# Mutating a nanobody against an anti-sigma factor antagonist

The target is an anti-sigma factor antagonist from Pseudomonadota, possibly a single domain of it: MNLTTETVDGKTVLRLGEPRLDAHNSGELKDFMLRLLEGGGRHLIVDLSPVSFIDSSGLGALLSGQKNAALRSGAFMLAGLQPRVHAMFELTRLHRVFEIYSTVEDALRGE

The starting binder is a nanobody (VHH) of 113 residues: EVQLVESGGGVVQPGGSLRLSCVASRILFKFLDYAWYRQTPGNQRDWLATIDDEGITKYADSVKGRFTVSRDNAKNTVYLQMNSLRPEDTALYYCRDEILDYWGQGTLVTVSS

The predicted pose of the binder on its target:
């Protein structure tokens, strides 16, 4: 899957270049986030703005990233959720588990 | 909707065994962590055992070697196998979703001659 990273003010912005986060690519995302955290990244911002569809496997990968960041006393933030994707977080109650921001800029500021 | 339903409690003699079940009807079950707790009147809930999404288990010293937590992702169910039961194991037993912080209603276990 198309994954890019950028370091901004000591935080890692991970951009998903895919319209879908599902069973076909969620395992790759999970492994990539774990490698970033093992490599010393402690503050991950996942830019979901390109993503128009997510399933339970995609949600599971994001949960794994959250859990692994927390184990390392880090931060894990989501940004740019499209309305349909945000509705899935609300339906599953995962909006209560994640720090969700409207934009990557908001996540970088902690606003 | 998130609901956890415990079952399998009952009355058993010392030295006996029971298996508790906790059913969670969720599409995310296989990605969540679950734990068992117990509570006696006037006391806080005591942690007993945890099983994570990968099946890794941890136990309180008070139950290690006697209790076994397991999960069946196909049935969305967490189990607590309780062996060598003692009168001090008498309590209300709860299942908890450790990620979303939901609790079941509890199932009563009474160990009495």
């Amino acid at each position: 899957m198309n994954l890019t990273t950028e370091t901004v003010d000591g935080k890692t912005v991970l951009r998903l270049g895919e319209p879908r986060l599902d069973a076909h690519n969620s395992g790759e995302l999970k492994d990539f986030m774990l490698r970033l955290l093992e490599g010393g990244g402690r503050h991950l911002i996942v830019d979901l703005s390109p993503v128009s569809f997510i399933d339970s496997s995609g949600l599971g990968a994001l949960l794994s990233g959250q859990k692994n960041a927390a184990l390392r006393s880090g931060a894990f933030m989501l940004a740019g959720l499209q309305p349909r994707v945000h509705a899935m977080f609300e339906l599953t109650r995962l909006h209560r588990v994640f720090e969700i921001y409207s934009t990557v800029e908001d996540a970088l500021r902690g606003e | 909707e998130v609901q956890l339903v415990e079952s399998g409690g009952g009355v058993v003699q010392p030295g006996g065994s029971l298996r508790l079940s906790c059913v969670a009807s969720r599409i995310l079950f296989k990605f969540l962590d679950y734990a068992w707790y117990r509570q006696t009147p006037g006391n806080q809930r005591d942690w007993l055992a945890t099983i994570d999404d990968e099946g890794i288990t941890k136990y309180a010293d008070s139950v290690k070697g006697r209790f076994t937590v397991s999960r069946d992702n196909a049935k969305n169910t967490v189990y607590l196998q309780m062996n060598s039961l003692r009168p001090e194991d008498t309590a209300l037993y709860y299942c908890r979703d450790e990620i979303l912080d939901y609790w079941g209603q509890g199932t009563l276990v009474t160990v009495s001659s």

The site on the target is mostly helical. S56, S57, L59, G60, L63, Q66 and K67 form one stretch, and T92, also in a helix, leads into a loop bearing R93, L94 and V97. The nanobody thus faces a mixture of small residues, hydrophobic side chains and positive charges. Residues are numbered sequentially along each chain, not by an antibody scheme.

Nothing here is measured: the structures are computed, and every effect on binding is a judgment drawn from how a structure prediction rates the interface. Each mutant is made from, and compared with, the parent sequence, meaning the best design at that point.

## L32Q

The binder's L32, in CDR1, only grazes the target's L63. The predicted affinity class for L32Q is compromised, and the parent sequence stays. The mutant cannot be placed reliably on the target. So light a contact hardly explains the loss, although the leucine may also help hold CDR1 in shape, a job for which polar glutamine is less suited.

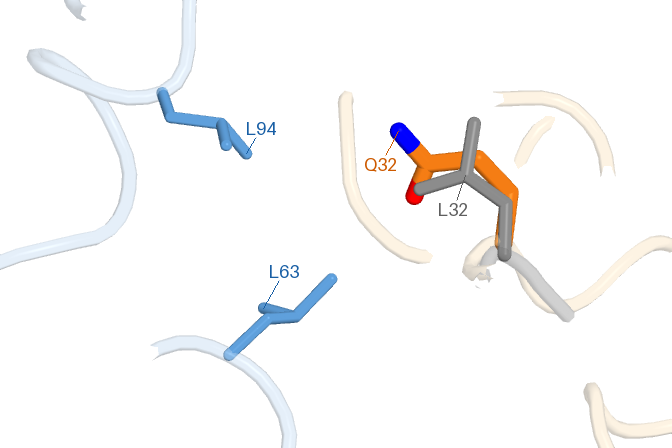
L32Q with target residues L63 and L94; in the close-ups the old side chain is gray, the new one orange and the target's residues blue. In every panel, a dashed line is a polar contact in that particular model; the description keeps to bonds found in a majority of the models.

## L28K + Y102N

L28, in CDR1, nestles among the target's S56, L59, T92 and L94, while Y102, in CDR3, hydrogen-bonds to the target's R93. Incorporating L28K + Y102N is predicted to reduce affinity sharply, so neither mutation is kept. No dependable binding mode emerges. Lysine would bring a charge into a largely nonpolar hollow, and asparagine may be too short to reach R93, but this mutant cannot apportion the blame.

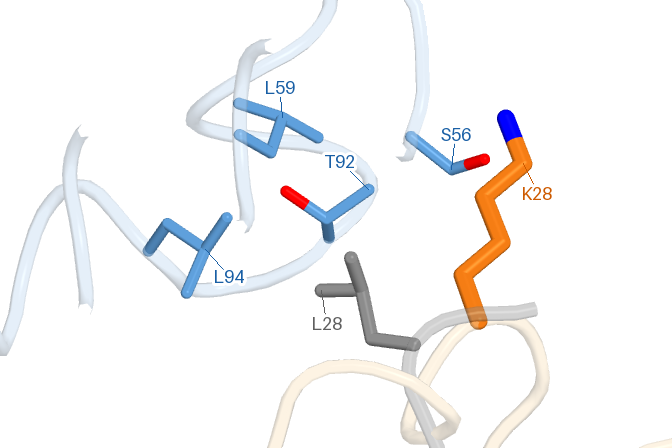
L28K with target residues S56, L59, T92 and L94.

## I99L

I99, in CDR3, rests against the target's V97. Swapped into the parent sequence, I99L impairs modelled binding and is dropped. The leucine touches both L63 and V97 of the target, and the binder's neighboring L100 now reaches V97 too. These contacts do not explain the decline, which is a reminder that more hydrophobic contact need not mean a better interface.

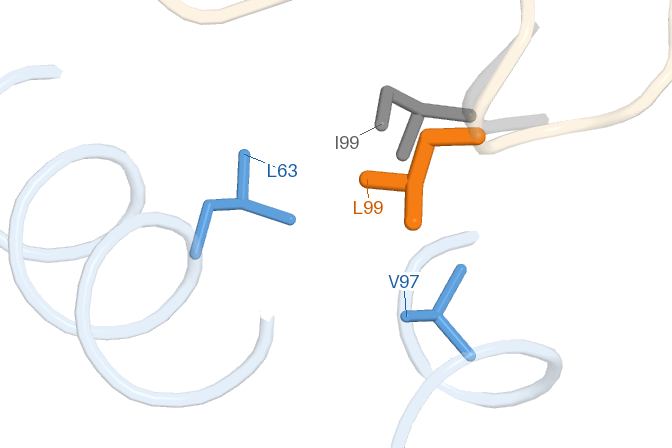
I99L with target residues L63 and V97.

## D53Y

D53, in CDR2, makes a salt bridge with the target's K67. For D53Y, predicted affinity is severely compromised, and the aspartate stays. The model finds no convincing way to dock the mutant. Tyrosine removes the negative charge and puts a bulky ring beside the lysine, and either change could be responsible.

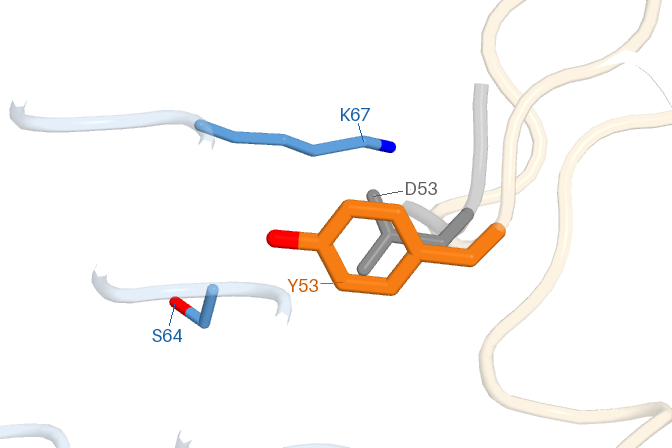
D53Y with target residues S64 and K67.

## D33W

D33, in CDR1, also pairs with the target's K67. Incorporating D33W is expected to reduce affinity, so the parent sequence is unchanged. The tryptophan lies against K67, and the binder's Y102 gains packing with the target's R93. An aromatic ring can be a reasonable neighbor for lysine, but here it appears to be a poor trade for a salt bridge.

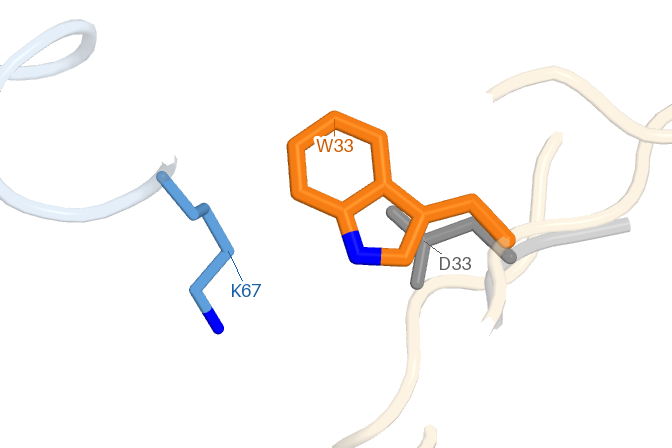
D33W with target residue K67.

## D52N

D52, in CDR2, makes only glancing contact with the target's K67. In the parent sequence, D52N does not appreciably alter predicted binding, and it is not adopted. The asparagine has no persistent partner on the target, while the binder's Y102 again settles against R93. In this background the charge at 52 seems dispensable, perhaps because D33 and D53 already satisfy the lysine.

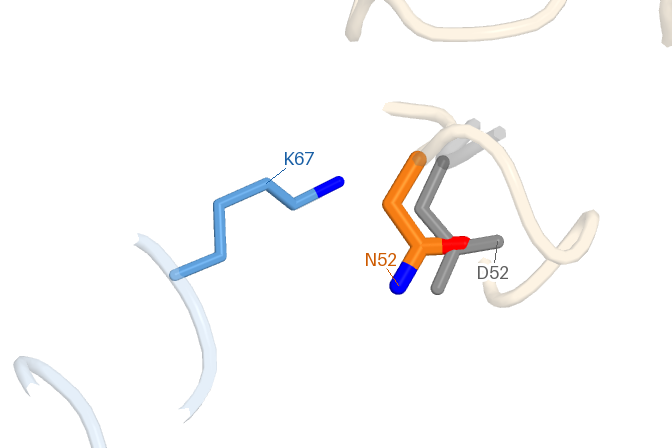
D52N with target residue K67.

## F31G

The ring of F31, in CDR1, covers the target's S56, S57 and G60. The computed affinity class for F31G is heavily compromised, and the phenylalanine is retained. The mutant's position on the target becomes uncertain. Serines and glycine leave a shallow surface on a helix that a ring can lie against closely. Removing the side chain probably uncovers that surface and may loosen the loop as well.

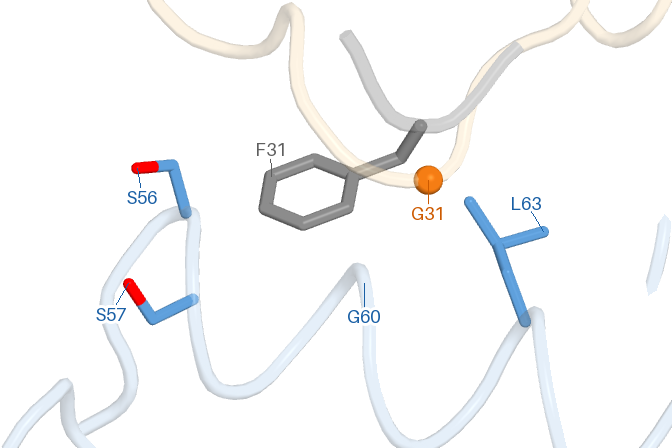
F31G with target residues S56, S57, G60 and L63.

## K30R + D101G

Neither K30 in the binder's CDR1 nor D101 in its CDR3 has a lasting contact with the target. Incorporating K30R + D101G is predicted to leave affinity about where it is, and the pair is not carried forward. R30 hydrogen-bonds to the target's S57, while G101 remains unengaged. The new bond may be worth little at an exposed edge where water competes, or the two mutations may offset each other.

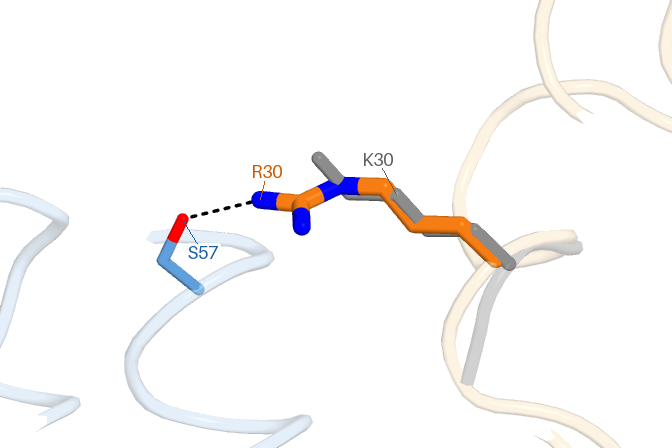
K30R with target residue S57.

## F31H

This mutant again replaces the CDR1 ring that covers the target's S56, S57 and G60. Swapped in, F31H makes no real difference to modelled binding, so F31 stays. The histidine still lies on G60 and hydrogen-bonds to the backbone of S56. Elsewhere, the binder's E54 forms a salt bridge with the target's own K30. Taken with the glycine mutant, this suggests that position 31 needs a flat side chain over the helix, though not necessarily a hydrophobic one.

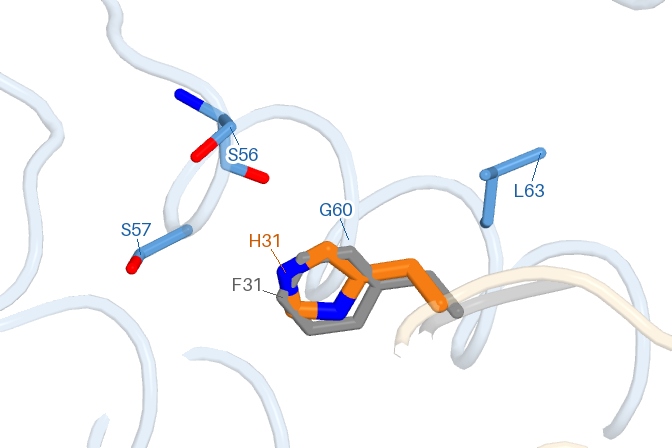
F31H with target residues S56, S57, G60 and L63.

## L28R

Here the CDR1 leucine lodged among the target's S56, L59, T92 and L94 is changed on its own. Predicted affinity for L28R is badly compromised, and the mutation is discarded. No reliable complex is obtained. The hollow offers no acidic partner for a long, charged side chain, so arginine is probably costly to bury. By analogy, lysine at 28 could have been enough to undo the earlier double mutant.

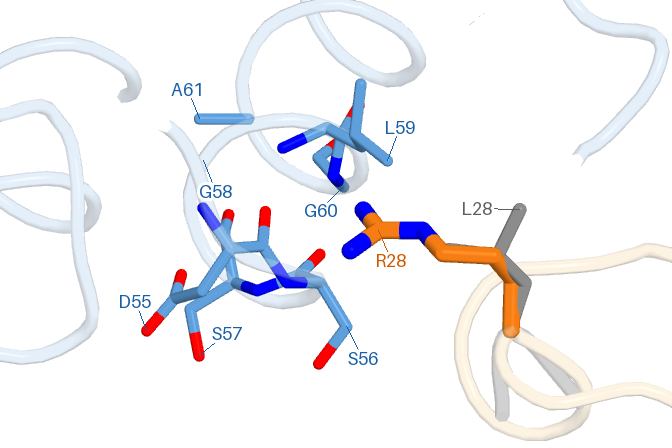
L28R, laid onto the parent's pose, with target residues D55 through A61.

## I99R

The isoleucine at 99 in CDR3 has the target's V97 as its partner. Incorporating I99R is predicted to boost affinity, and this mutant becomes the parent sequence. The arginine runs along the target's L63 and hydrogen-bonds to both the L63 backbone and Q66, although the binder's L100 loses its contact with R93. Leucine also reached L63 without benefit, so the gain probably comes from arginine's length and polar tip, which tie CDR3 to the helix.

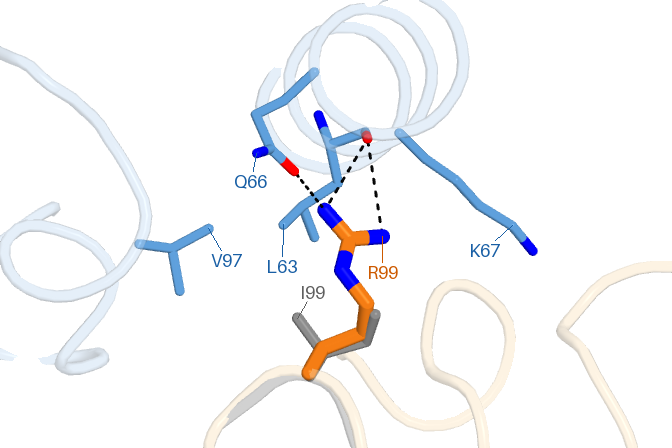
I99R with target residues L63, Q66, K67 and V97.

## L100R

In the new parent sequence, L100 of CDR3 leans on the target's V97. Swapped in beside R99, L100R boosts computed binding and is carried forward. R100 lies against the target's R93 and L94 and hydrogen-bonds to the backbone of T92. The binder's R26 gives up its own bond to that backbone, and Y102 gains packing with R93. The likely logic resembles that at 99: the aliphatic stem keeps nonpolar contact, while the guanidinium finds a backbone acceptor that leucine cannot use.

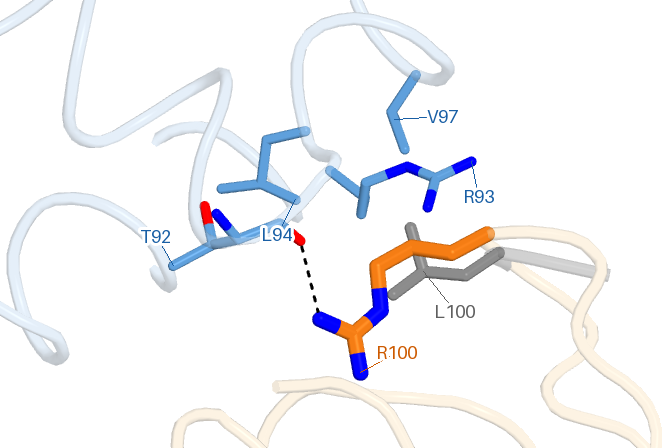
L100R with target residues T92, R93, L94 and V97.

## L28F

L28 still occupies the hollow formed by the target's S56, L59, T92 and L94. The predicted affinity class for L28F is strongly compromised, so the leucine remains. The phenylalanine touches the same residues, and the binder's V2 even picks up T92, so the contacts alone do not account for the loss. A plausible reading is that the hollow selects for shape as well as hydrophobicity, and a broad, rigid ring fits it poorly.

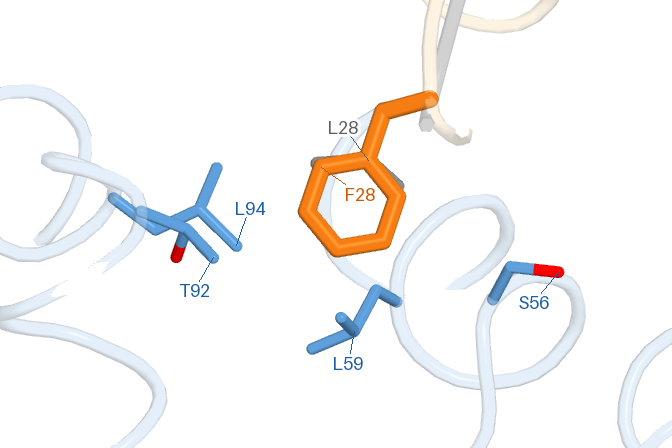
L28F with target residues S56, L59, T92 and L94.

## Y102F

Y102, in CDR3, now both hydrogen-bonds to the target's R93 and lies against it. Incorporating Y102F is not expected to alter affinity much, and the tyrosine is kept. Without the hydroxyl, the ring merely brushes R93. Since that costs so little, the tyrosine's hold on the arginine is probably a minor part of this interface.

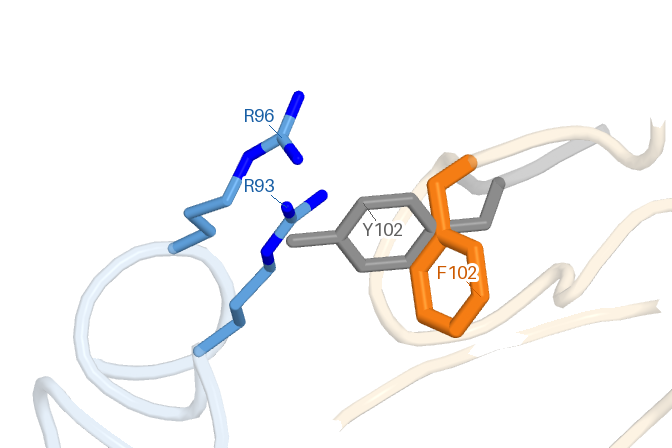
Y102F with target residues R93 and R96.

## Y102P

The same tyrosine, with its hydrogen bond and packing to the target's R93, now becomes proline. In the parent sequence, Y102P greatly impairs predicted binding and is set aside. The proline has no stable contact with the target, and the whole nanobody shifts. R99 leaves the target's L63 for the backbone of T92. The target's K67 loses a salt bridge that D52 makes in the parent, and engages the binder's E98 and F31 backbone instead. Given that phenylalanine is tolerated, the likely trouble is proline's constraint on the backbone at the base of CDR3.

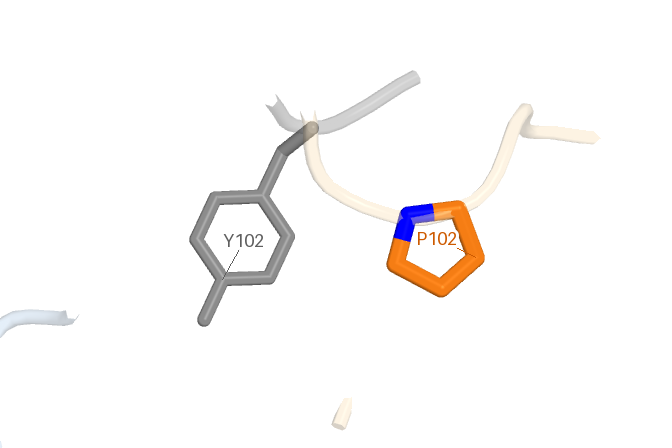
Y102P, with the parent binder laid onto the mutant's pose and no target residue near enough to draw.

## L28M + D33N

Both positions are in CDR1: L28 sits among the target's S56, L59, T92 and L94, and D33 pairs with its K67. Modelled affinity for L28M + D33N is drastically compromised, and both mutations are dropped. The mutant has no well-defined placement. Each change looks conservative, but methionine lacks leucine's branched shape and asparagine lacks aspartate's charge. Both positions have proved sensitive to other substitutions, so either or both may be at fault.

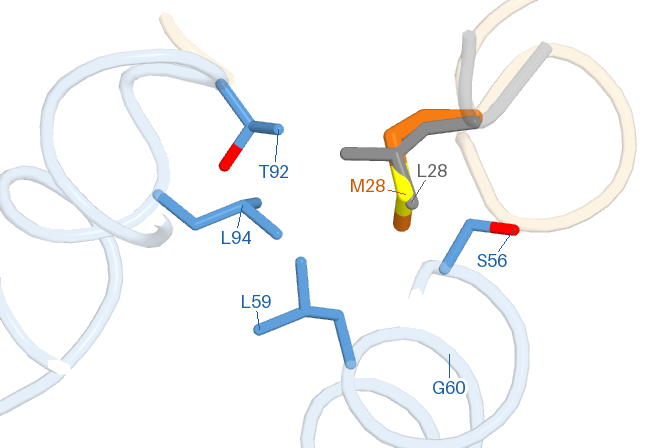
L28M with target residues S56, L59, G60, T92 and L94.

## D53E

D53 supplies a salt bridge from CDR2 to the target's K67. Incorporating D53E is predicted to leave affinity essentially unchanged, so the parent sequence stands. The glutamate makes the same salt bridge, presumably because a flexible lysine can accommodate the extra methylene. Set beside the tyrosine mutant, this suggests that the acid matters more than its exact reach.

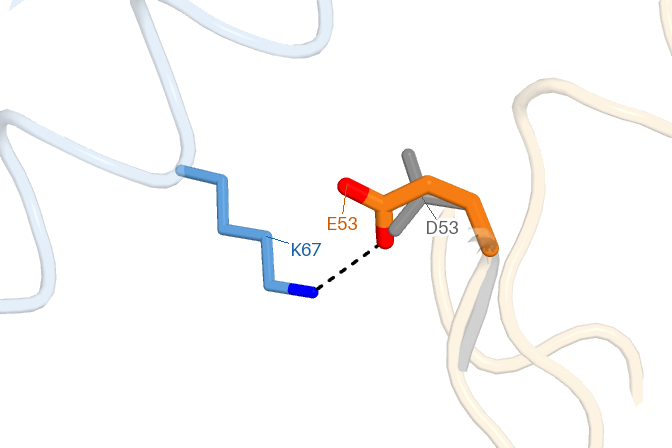
D53E with target residue K67.

## K30Q + Y102E

The binder's K30, in CDR1, has no regular partner on the target, while Y102, in CDR3, hydrogen-bonds to and lies against R93. Swapped in together, K30Q + Y102E boost predicted binding, and both enter the parent sequence. Q30 remains unengaged. E102 keeps the packing with the target's R93 and forms a salt bridge to it, and the binder's framework residue Q3 also touches and hydrogen-bonds to R93. R100 now sits close to that like charge, which the glutamate may help offset. The salt bridge is the tempting explanation, but neither mutation is tested alone, and removing a lysine near a basic site could also help.

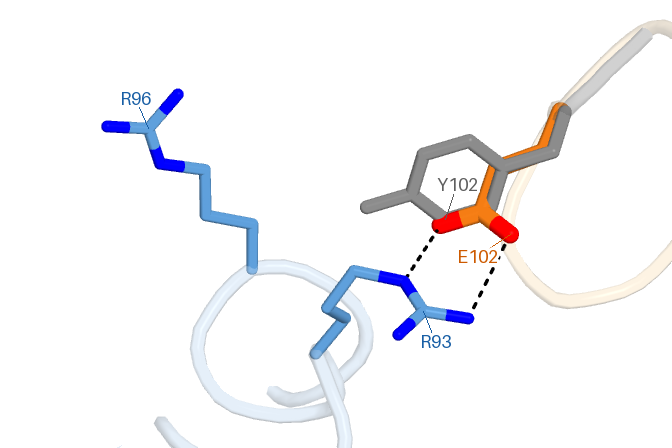
Y102E with target residues R93 and R96.

## I27P

I27, in CDR1, makes only marginal contact with the target's T92. The predicted affinity class for I27P is compromised, and the isoleucine is kept. The proline sits against T92 and the binder's L32 against L63, but Q3 loses its hold on R93 and F31 loses S57. The binder's R26 also moves against R93, bringing positive charges together. Proline probably reshapes CDR1, at a cost that outweighs the added packing.

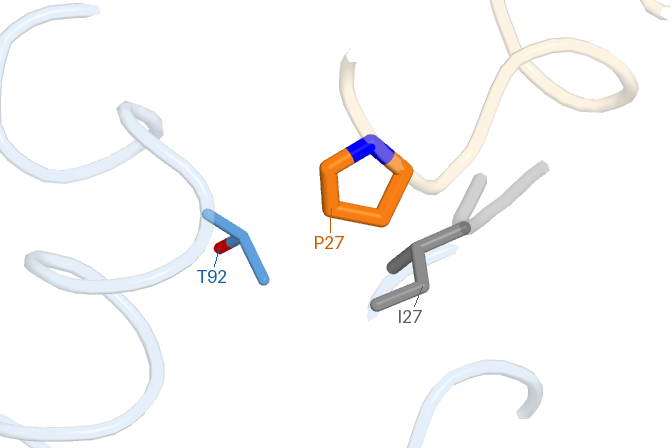
I27P with target residue T92.

## The resulting design

The best design overall carries K30Q + I99R + L100R + Y102E. It is predicted to bind far better than the starting nanobody, and its interface is modelled with confidence.

Its sequence is: EVQLVESGGGVVQPGGSLRLSCVASRILFQFLDYAWYRQTPGNQRDWLATIDDEGITKYADSVKGRFTVSRDNAKNTVYLQMNSLRPEDTALYYCRDERRDEWGQGTLVTVSS

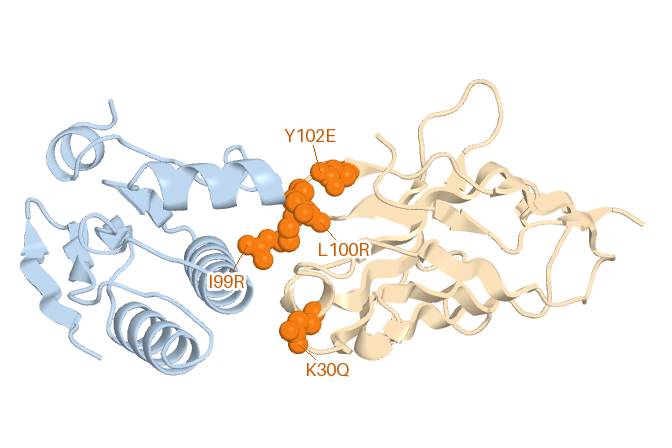
The final complex, with the target in pale blue, the binder in pale orange and the side chains that differ from the start as orange spheres.

## What this target wants from a binder

The predictions favor keeping the CDR1 anchors. Position 28 wants leucine in the hollow formed by the target's S56, L59, T92 and L94; arginine and phenylalanine each fare much worse, as do the double mutants carrying lysine or methionine. Position 31 wants a ring over the target's S57 and G60, with histidine serving about as well as phenylalanine.

The target's K67 calls for acids. The binder's D33, D52 and D53 all form salt bridges with it in the final model. The predictions favor aspartate at 33 and either acid at 53, while 52 tolerates asparagine in the starting background.

In CDR3 they favor long side chains that combine packing with hydrogen bonding: R99 against the target's L63 and Q66, and R100 across R93, L94 and V97, bonded to the backbone of T92. Glutamate at 102, joined by framework Q3, complements the target's R93, although its predicted benefit is seen only together with K30Q.

They argue against aromatic replacements for the acids at 33 and 53, glycine at 31, glutamine at 32, leucine at 99, and proline at 27 or 102. Added contacts are an unreliable guide, since several mutants gain them and still lose predicted affinity.